Mutating a minibinder against a nuclear transport factor 2 family protein

The target, a nuclear transport factor 2 family protein from Alphaproteobacteria: MLWPPRPVSPRHPLSPIGAPAPDPEAVMKSKAEILQSVIDVWCKDQDIDAVLEHLTEDVVWHYSAITQPPKVGHAGAREFLTAYKAKVRNPNWRIFRMAEAGNALFVEGVDSFDTADGHHVSVPYMGILEFEGERISAWRDYFDRGVADRGATGEALPDYALPLLDRKPVLSAS

The starting binder, 65 residues long: SERIEELRRQIAEVERQMRAILEEGGDPEASFIDSPPPSPDNPPSYQALRFLLERKQRELREALQ

Modelled complex:
């Protein structure tokens, strides 16, 4: 009895196709390292131009959850950061947890600052940053806006929320 | 009492600020986060004022008990 030859199955693993080895000195920054850089330039100097260098030219920034249209491009991001800088003193932006999924970085953190009229505000939040190479191409911040609004009137976070701020951050200003 | 009079005065001022924002075409949905670009007069957002008003009204009710 004649058995046919085994059919040739397509092989999948991908074979190297002669691409040069990566340059061992060409080390790309991680998503966490990029976010750390943004935290540093914002918290130390509120340096808007330095923040923009980490954003793609076509960035889409949902800075206020889904409650407002996003800021688009460097012009949009600059508009938001300029307004925010005018209202905020002594930013203390901390990240407590992170997770990566594909081109995205998911974070849990707090945005803490003083208002120009002397109220201390802490806004717990979660965020999603999507990356194209070493630049942020999409940024979505999710939080309770009422926490920010109450804090801006001098209202403290409720006592049950305070332990969330005592956690050791994985990212904070250097 | 002096506390009740001060609370009434504070409530009236907050209500005046909220009305002034609306008379100037301001957004009653505006939050601290969404505030427009800075100006020489950088007033509180309408929503921040709304929460402040609610707090002062509660304090007045408690003081009148």
């Amino acid at each position: 009895m004649l058995w046919p030859p085994r059919p040739v199955s397509p092989r999948h693993p991908l074979s190297p196709i002669g691409a040069p080895a990566p340059d061992p000195e060409a080390v790309m920054k991680s998503k966490a390292e990029i976010l750390q850089s943004v935290i540093d330039v914002w918290c130390k100097d509120q340096d808007i131009d330095a923040v923009l260098e980490h954003l793609t030219e076509d960035v889409v920034w949902h800075y206020s959850a889904i409650t407002q249209p996003p800021k688009v491009g460097h012009a949009g991001a600059r508009e938001f950061l300029t307004a925010y800088k005018a209202k905020v003193r002594n930013p203390n932006w901390r990240i407590f947890r992170m997770a990566e999924a594909g081109n995205a970085l998911f974070v849990e953190g707090v945005d803490s600052f003083d208002t120009a009229d002397g109220h201390h505000v802490s806004v717990p939040y979660m965020g999603i940053l999507e990356f194209e190479g070493e630049r942020i191409s999409a940024w979505r911040d999710y939080f309770d806006r009422g926490v920010a609004d109450r804090g801006a009137t001098g209202e403290a976070l409720p006592d049950y929320a305070l332990p969330l701020l005592d956690r050791k951050p994985v990212l904070s200003a250097s | 009492s002096e506390r009740i009079e001060e609370l009434r005065r504070q409530i009236a001022e907050v209500e005046r600020q909220m009305r002034a924002i609306l008379e100037e075409g301001g957004d009653p949905e505006a939050s601290f986060i969404d505030s427009p670009p800075p100006s020489p007069d950088n007033p509180p957002s309408y929503q921040a004022l709304r929460f402040l008003l609610e707090r002062k009204q509660r304090e007045l009710r408690e003081a009148l008990q």

The starting binder meets the target with a loop and its second helix. In the loop, Phe32 lies against the target's Lys87, Phe113, Thr115 and Ala152, Ile33 rests on the target's Tyr63, Phe143 and Ala148, and Asp34 forms a salt bridge with target Arg145. From the helix, Phe51, Leu52 and Arg55 cover the target's surface between Gly146 and Glu155. All structures and binding changes here are computed, and none is measured in the lab.

Relative to the starting design, a variant with leucine in place of the binder's Phe32 is predicted to bind worse. The phenylalanine combines its ring contacts with backbone hydrogen bonds to target Lys87 and Asp149, whereas the leucine variant cannot be placed reliably on the target. A smaller, branched side chain may fill the space less well.

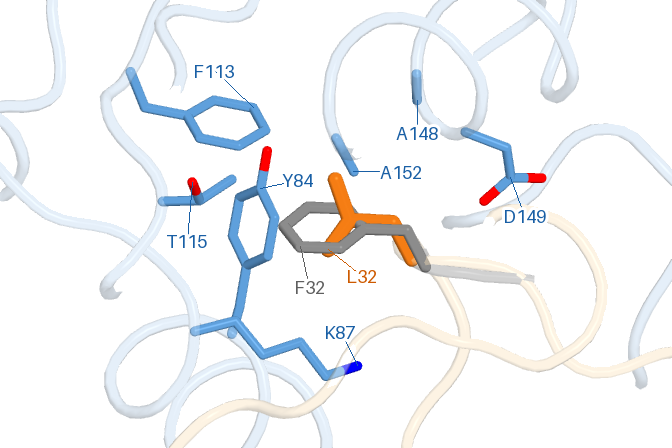
Leucine (orange) in place of binder Phe32 (gray), with target residues including Lys87, Phe113 and Ala152 in blue. Each close-up shows one of several predicted models, with close polar atoms joined by dashes; the description keeps to bonds found in a majority of the models.

The next variant has serine in place of Pro38, in the binder's loop, and predicted binding is essentially unaffected. Proline only grazes target Thr82 and Ala83, and serine only grazes target Ala86, so little seems to be at stake. The parent sequence, meaning the best design so far, stays as it is.

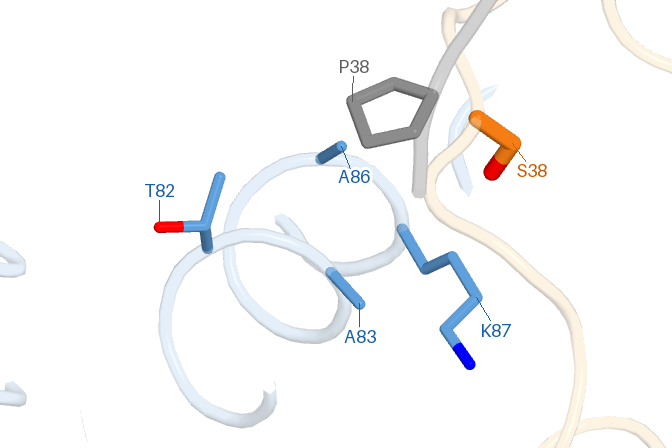
Serine in place of binder Pro38, near target Thr82, Ala83, Ala86 and Lys87.

Tyrosine in place of the binder's Asn42, when compared with the parent sequence, produces about equivalent predicted binding. This loop asparagine brushes target Ala86 and Lys87, and the larger tyrosine finds no lasting partner. The mutation is not kept.

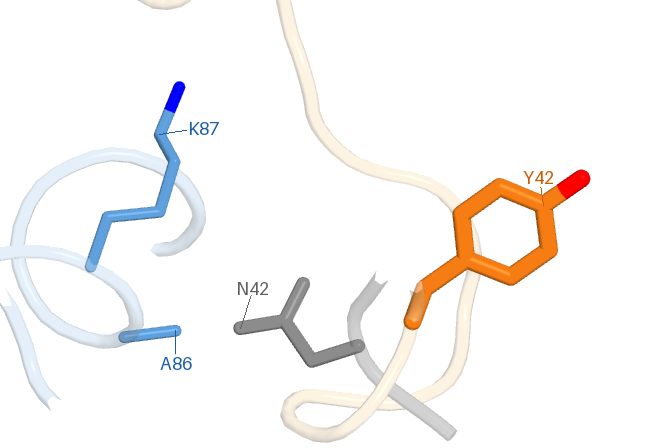
Tyrosine in place of binder Asn42, with target Ala86 and Lys87.

Relative to the parent sequence, a variant with lysine in place of the binder's Pro44 is predicted to bind better. The loop proline has no consistent contact with the target, while lysine forms a salt bridge with target Asp117, a plausible source of the gain. Binder Phe32 and Pro38 also settle against target Val88 and Lys87 respectively, though binder Ser31 loses its hydrogen bond to target Asp149. Lys44 is carried forward.

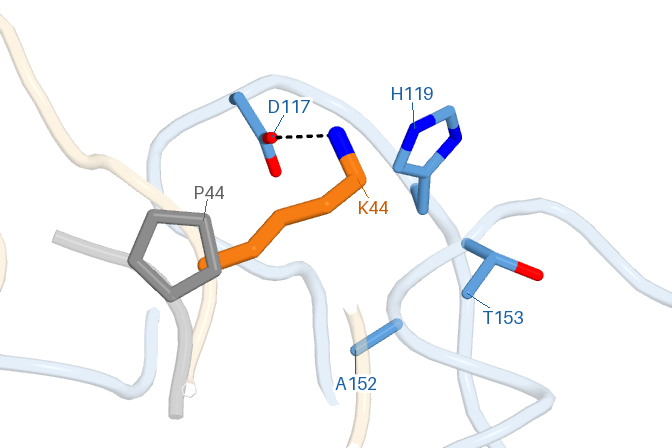
Lysine in place of binder Pro44, with target Asp117, His119, Ala152 and Thr153.

Here the mutation is valine in place of the binder's Pro43, and predicted binding is greatly diminished. In the parent sequence this proline rests against target Asp117, but the variant has no dependable bound structure. Proline restricts the backbone, so it may hold this stretch of loop in a shape that suits the target. Pro43 stays.

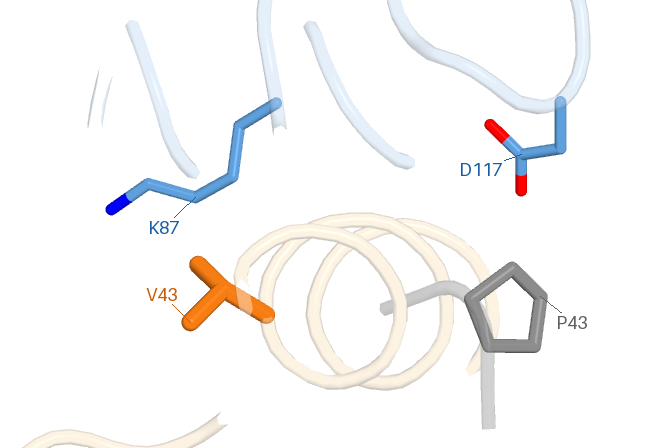
Valine in place of binder Pro43, with the variant laid onto the parent's pose beside target Lys87 and Asp117.

Leucine in place of the binder's Ile33 produces much the same predicted binding as the parent sequence. Both residues touch target Phe143 and make a backbone hydrogen bond to target Lys87. Leucine trades target Tyr63 for Tyr84, and binder Asp34 gains a hydrogen bond to target Gln68. This looks like an even exchange between hydrophobic side chains of equal size, and it is not adopted.

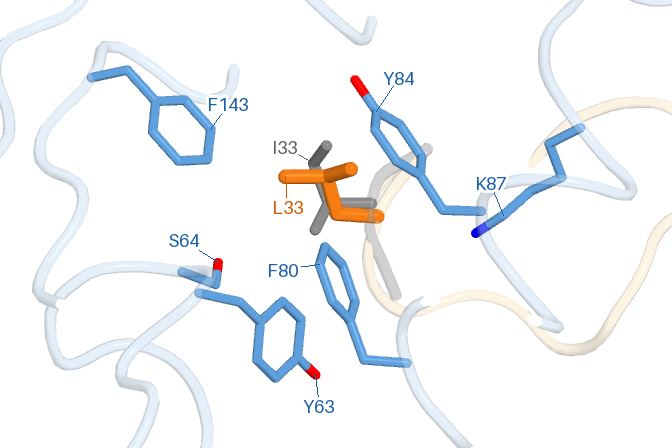
Leucine in place of binder Ile33, with target residues including Tyr63, Tyr84, Lys87 and Phe143.

Relative to the parent sequence, a variant with leucine in place of the binder's Pro38 is expected to bind about the same. Leucine gives up the proline's contact with target Lys87, but binder Pro37 takes it over, and binder Ser31 and Phe32 gain contacts with target Asp149. The loop apparently compensates, and the parent sequence is unchanged.

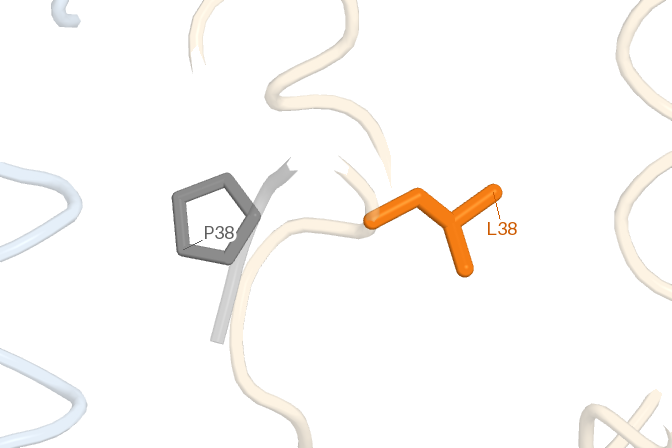
Leucine in place of binder Pro38, with the parent laid onto the variant's pose and no target residue near enough to draw.

Now consider serine in place of Ala48, in the binder's second helix. Predicted binding is enhanced. Alanine simply sits against target Asp149, while serine keeps that contact and adds hydrogen bonds involving the aspartate's side chain and backbone. Binder Ser45 also gains a hydrogen bond to that aspartate, and binder Phe32 moves against it. A small hydroxyl group likely suits this charged neighbor better than a bare methyl. Ser48 joins Lys44 in the parent sequence.

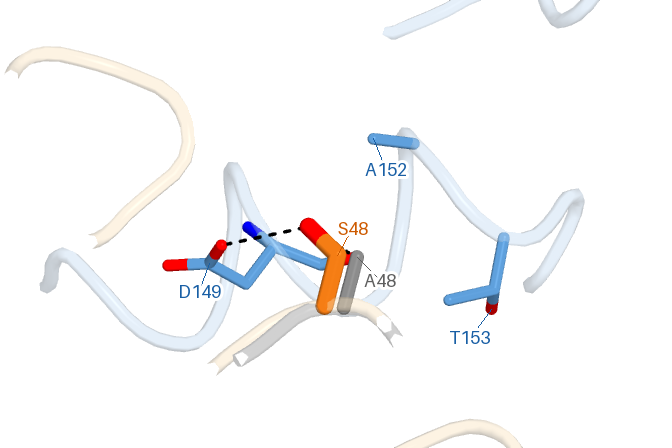
Serine in place of binder Ala48, with target Asp149, Ala152 and Thr153.

Glutamate in place of the binder's Phe32, compared with the parent sequence, produces looser predicted binding. The residue's backbone hydrogen bonds survive, but of the broad surface the ring covers, including target Val88, Phe113 and Ala148, glutamate retains only Ala152. Binder Ile33, Ser45 and Ser48 lose hydrogen bonds too. A carboxylate is presumably a poor match for this largely nonpolar patch, and the mutation is dropped.

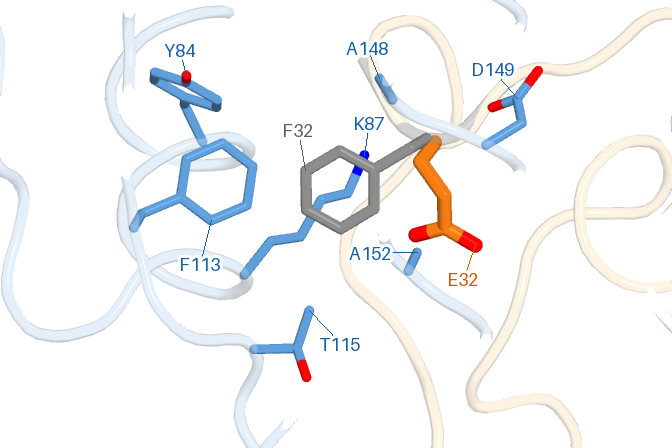
Glutamate in place of binder Phe32, with target residues including Lys87, Phe113, Asp149 and Ala152.

Against the parent sequence, a variant with tyrosine in place of the binder's Ile33 is predicted to bind better. Tyrosine keeps the isoleucine's contacts with target Phe143 and Ala148, gives up Tyr63 and the backbone bond to Lys87, and reaches target Phe80, Tyr84 and Val123. It also hydrogen bonds to target Asp111. A ring tipped with a hydroxyl seems well matched to an aromatic pocket containing an acid, even though binder Ser31 and Phe32 shed some contacts. Tyr33 is carried forward.

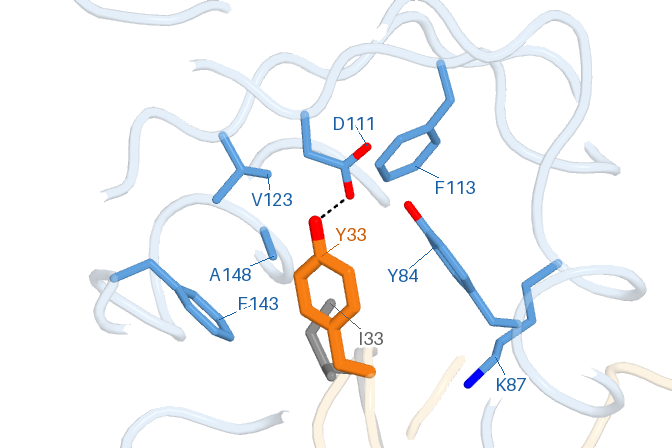
Tyrosine in place of binder Ile33, with target residues including Tyr84, Asp111, Val123 and Phe143.

This variant puts tryptophan in place of the binder's Phe32, and predicted binding is diminished. Tryptophan keeps the phenylalanine's contacts and adds target Tyr84 and Ala152. However, binder Glu29 loses its backbone hydrogen bond to target Arg145, and binder Asp34 and Pro37 come away from target Tyr63 and Ala83 respectively. The bigger ring may fit only at the expense of the surrounding loop, so Phe32 stays.

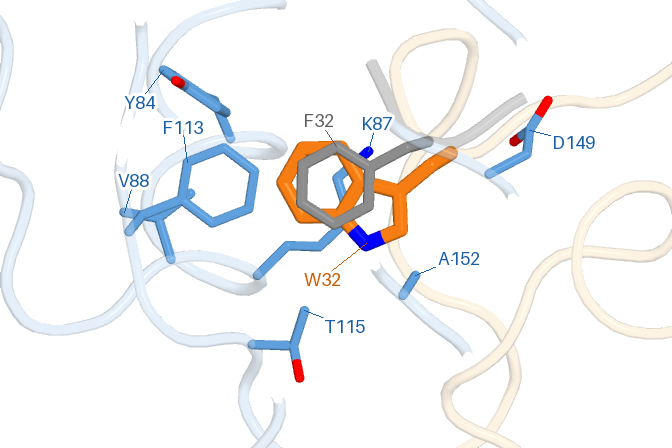
Tryptophan in place of binder Phe32, with target residues including Tyr84, Val88, Phe113 and Ala152.

Glycine in place of the binder's Tyr33 produces far looser predicted binding than the parent sequence. The ring contacts and the hydrogen bond to target Asp111 vanish, leaving only glancing contact with target Tyr63, Phe80 and Lys87. Glycine likely leaves the pocket empty and makes the loop floppier, and new hydrogen bonds from binder Ser31 and Asp34 do not make up for it. The variant is discarded.

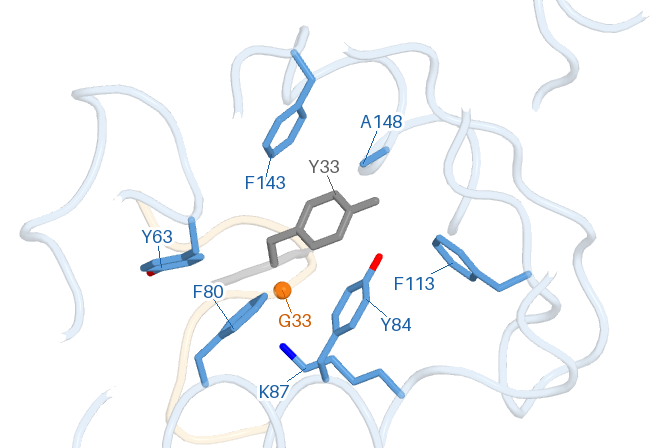
Glycine in place of binder Tyr33, with target residues including Tyr63, Phe80, Tyr84 and Phe143.

Relative to the parent sequence, a variant with methionine in place of the binder's Phe32 is expected to bind worse. Methionine preserves the backbone hydrogen bonds and still touches target Phe113 and Ala148, but no longer lies against target Lys87 and Val88. Binder Tyr33 also shifts from target Val123 to Tyr63. A flexible chain appears to fill this space less well than a flat ring, and it is not kept.

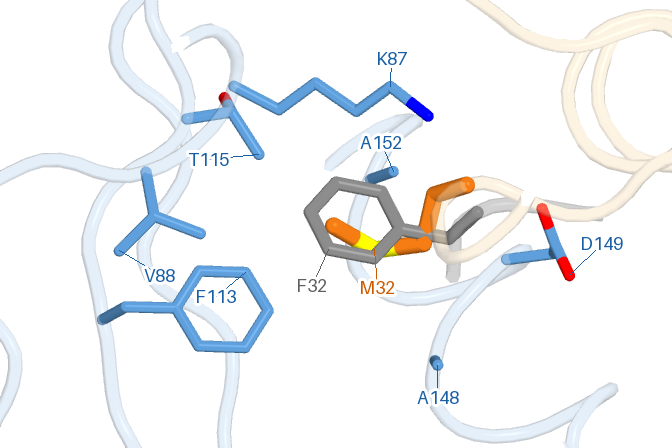
Methionine in place of binder Phe32, with target residues including Lys87, Val88, Phe113 and Ala148.

Here valine is examined in place of Gln47, in the binder's second helix. Predicted binding is about unchanged. Glutamine hardly reaches target Asp149, while valine sits against it, and binder Tyr33 picks up target Tyr63. A nonpolar contact with a charged residue probably offers little, and the parent sequence keeps Gln47.

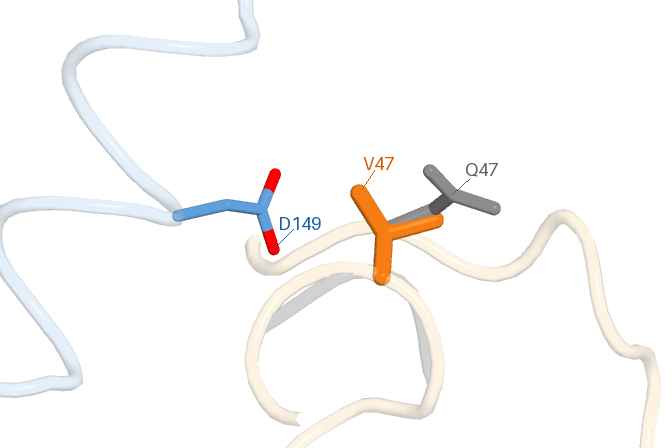
Valine in place of binder Gln47, beside target Asp149.

Arginine in place of the binder's Tyr33, when compared with the parent sequence, produces looser predicted binding. Arginine forms salt bridges with target Asp111 and Asp141 and hydrogen bonds to the backbone of target Tyr63, but loses the tyrosine's contacts with target Tyr84, Val123 and Ala148. The new pairings may not repay the lost ring packing and the cost of stripping water from a charge. Tyr33 stays.

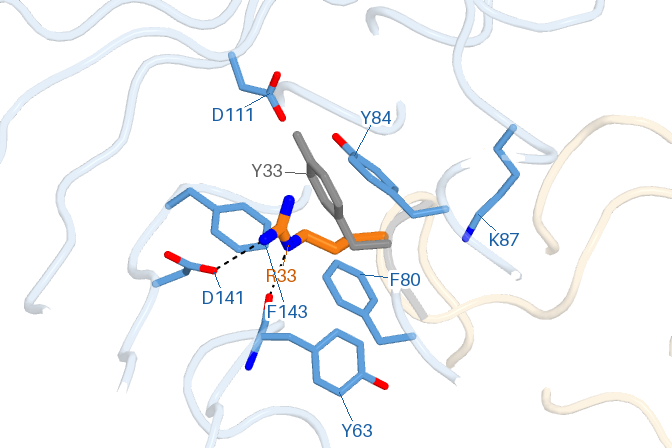
Arginine in place of binder Tyr33, with target residues including Tyr63, Asp111, Asp141 and Phe143.

Compared with the parent sequence, a variant with phenylalanine in place of the binder's Tyr33 is predicted to bind worse. The ring still meets target Tyr84, Val123, Phe143 and Ala148, and exchanges target Phe80 for Phe113, but the hydrogen bond to target Asp111 is gone. Since the side chains differ only by a hydroxyl, that bond very likely contributes to tyrosine's advantage. The mutation is not kept.

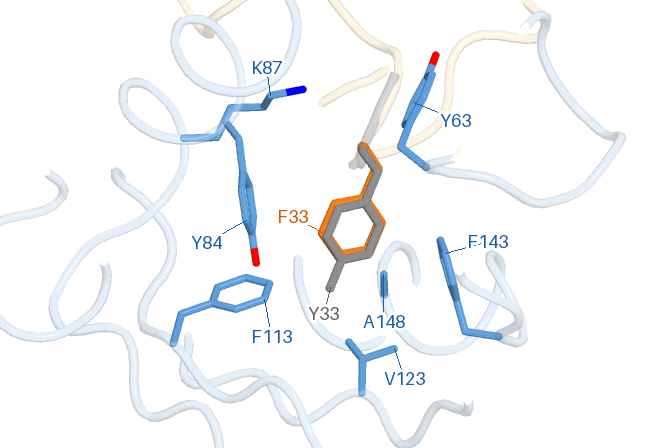
Phenylalanine in place of binder Tyr33, with target residues including Tyr84, Phe113, Val123 and Phe143.

The next mutation is leucine in place of Ser31, in the binder's loop, and predicted binding is sharply diminished. Serine hydrogen bonds to target Arg145, whereas leucine merely presses against target Thr67, Arg145 and Asp149. That arginine also loses its hydrogen bond to the backbone of binder Glu29 and its salt bridge with binder Asp34, and binder Arg55 loses its salt bridge with target Glu155. Nonpolar bulk seems to break up a polar network here, so Ser31 stays.

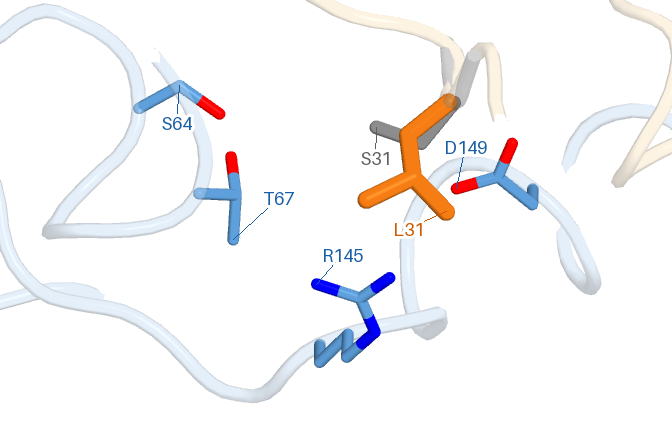
Leucine in place of binder Ser31, with target Ser64, Thr67, Arg145 and Asp149.

Valine in place of the binder's Phe32 produces looser predicted binding than the parent sequence. Valine keeps the backbone hydrogen bonds and touches target Phe113, Ala148 and Ala152, but lacks the ring's contacts with target Lys87 and Val88. Binder Ser31 and Ser35 also lose hydrogen bonds, to target Arg145 and Lys87 respectively. Valine is probably too short for the space, and it is not adopted.

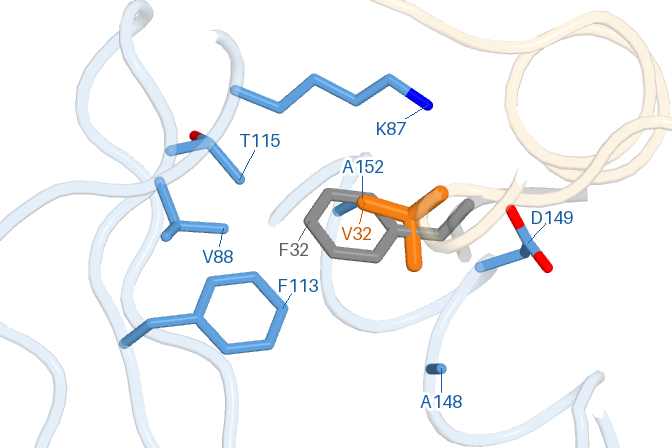
Valine in place of binder Phe32, with target residues including Lys87, Val88, Phe113 and Ala148.

The best design overall has lysine in place of Pro44, serine in place of Ala48 and tyrosine in place of Ile33. It is predicted to bind far better than the starting design, and its interface is modelled with confidence.

Its sequence: SERIEELRRQIAEVERQMRAILEEGGDPEASFYDSPPPSPDNPKSYQSLRFLLERKQRELREALQ

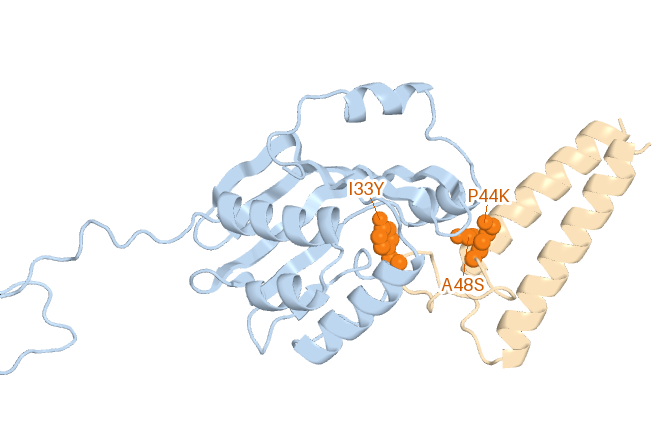
The whole final complex, with the target in pale blue, the binder in pale orange and the side chains that differ from the start as orange spheres.

For this target, the predictions favor a binder loop anchored by neighboring aromatic residues. Position 32 does best with phenylalanine, lying against target Lys87, Val88, Phe113 and Ala148, and the aliphatic, acidic and larger aromatic replacements tried all fall short. Position 33 does best with tyrosine, whose ring sits among the target's aromatics while its hydroxyl reaches target Asp111.

Around that core, the predictions favor polar partners on the binder: Ser31 and Asp34 for target Arg145, Lys44 for target Asp117, and Ser48, alongside Ser45, for target Asp149. Binder Phe51, Leu52 and Arg55 complete the modelled interface, although no variant tests them, while binder positions 38, 42 and 47 tolerate the mutations tried without gaining from them. The changes to avoid most, given their large predicted losses, are removing the side chain at binder position 33, putting a bulky hydrophobic residue at 31, and giving up the proline at 43, at least for valine.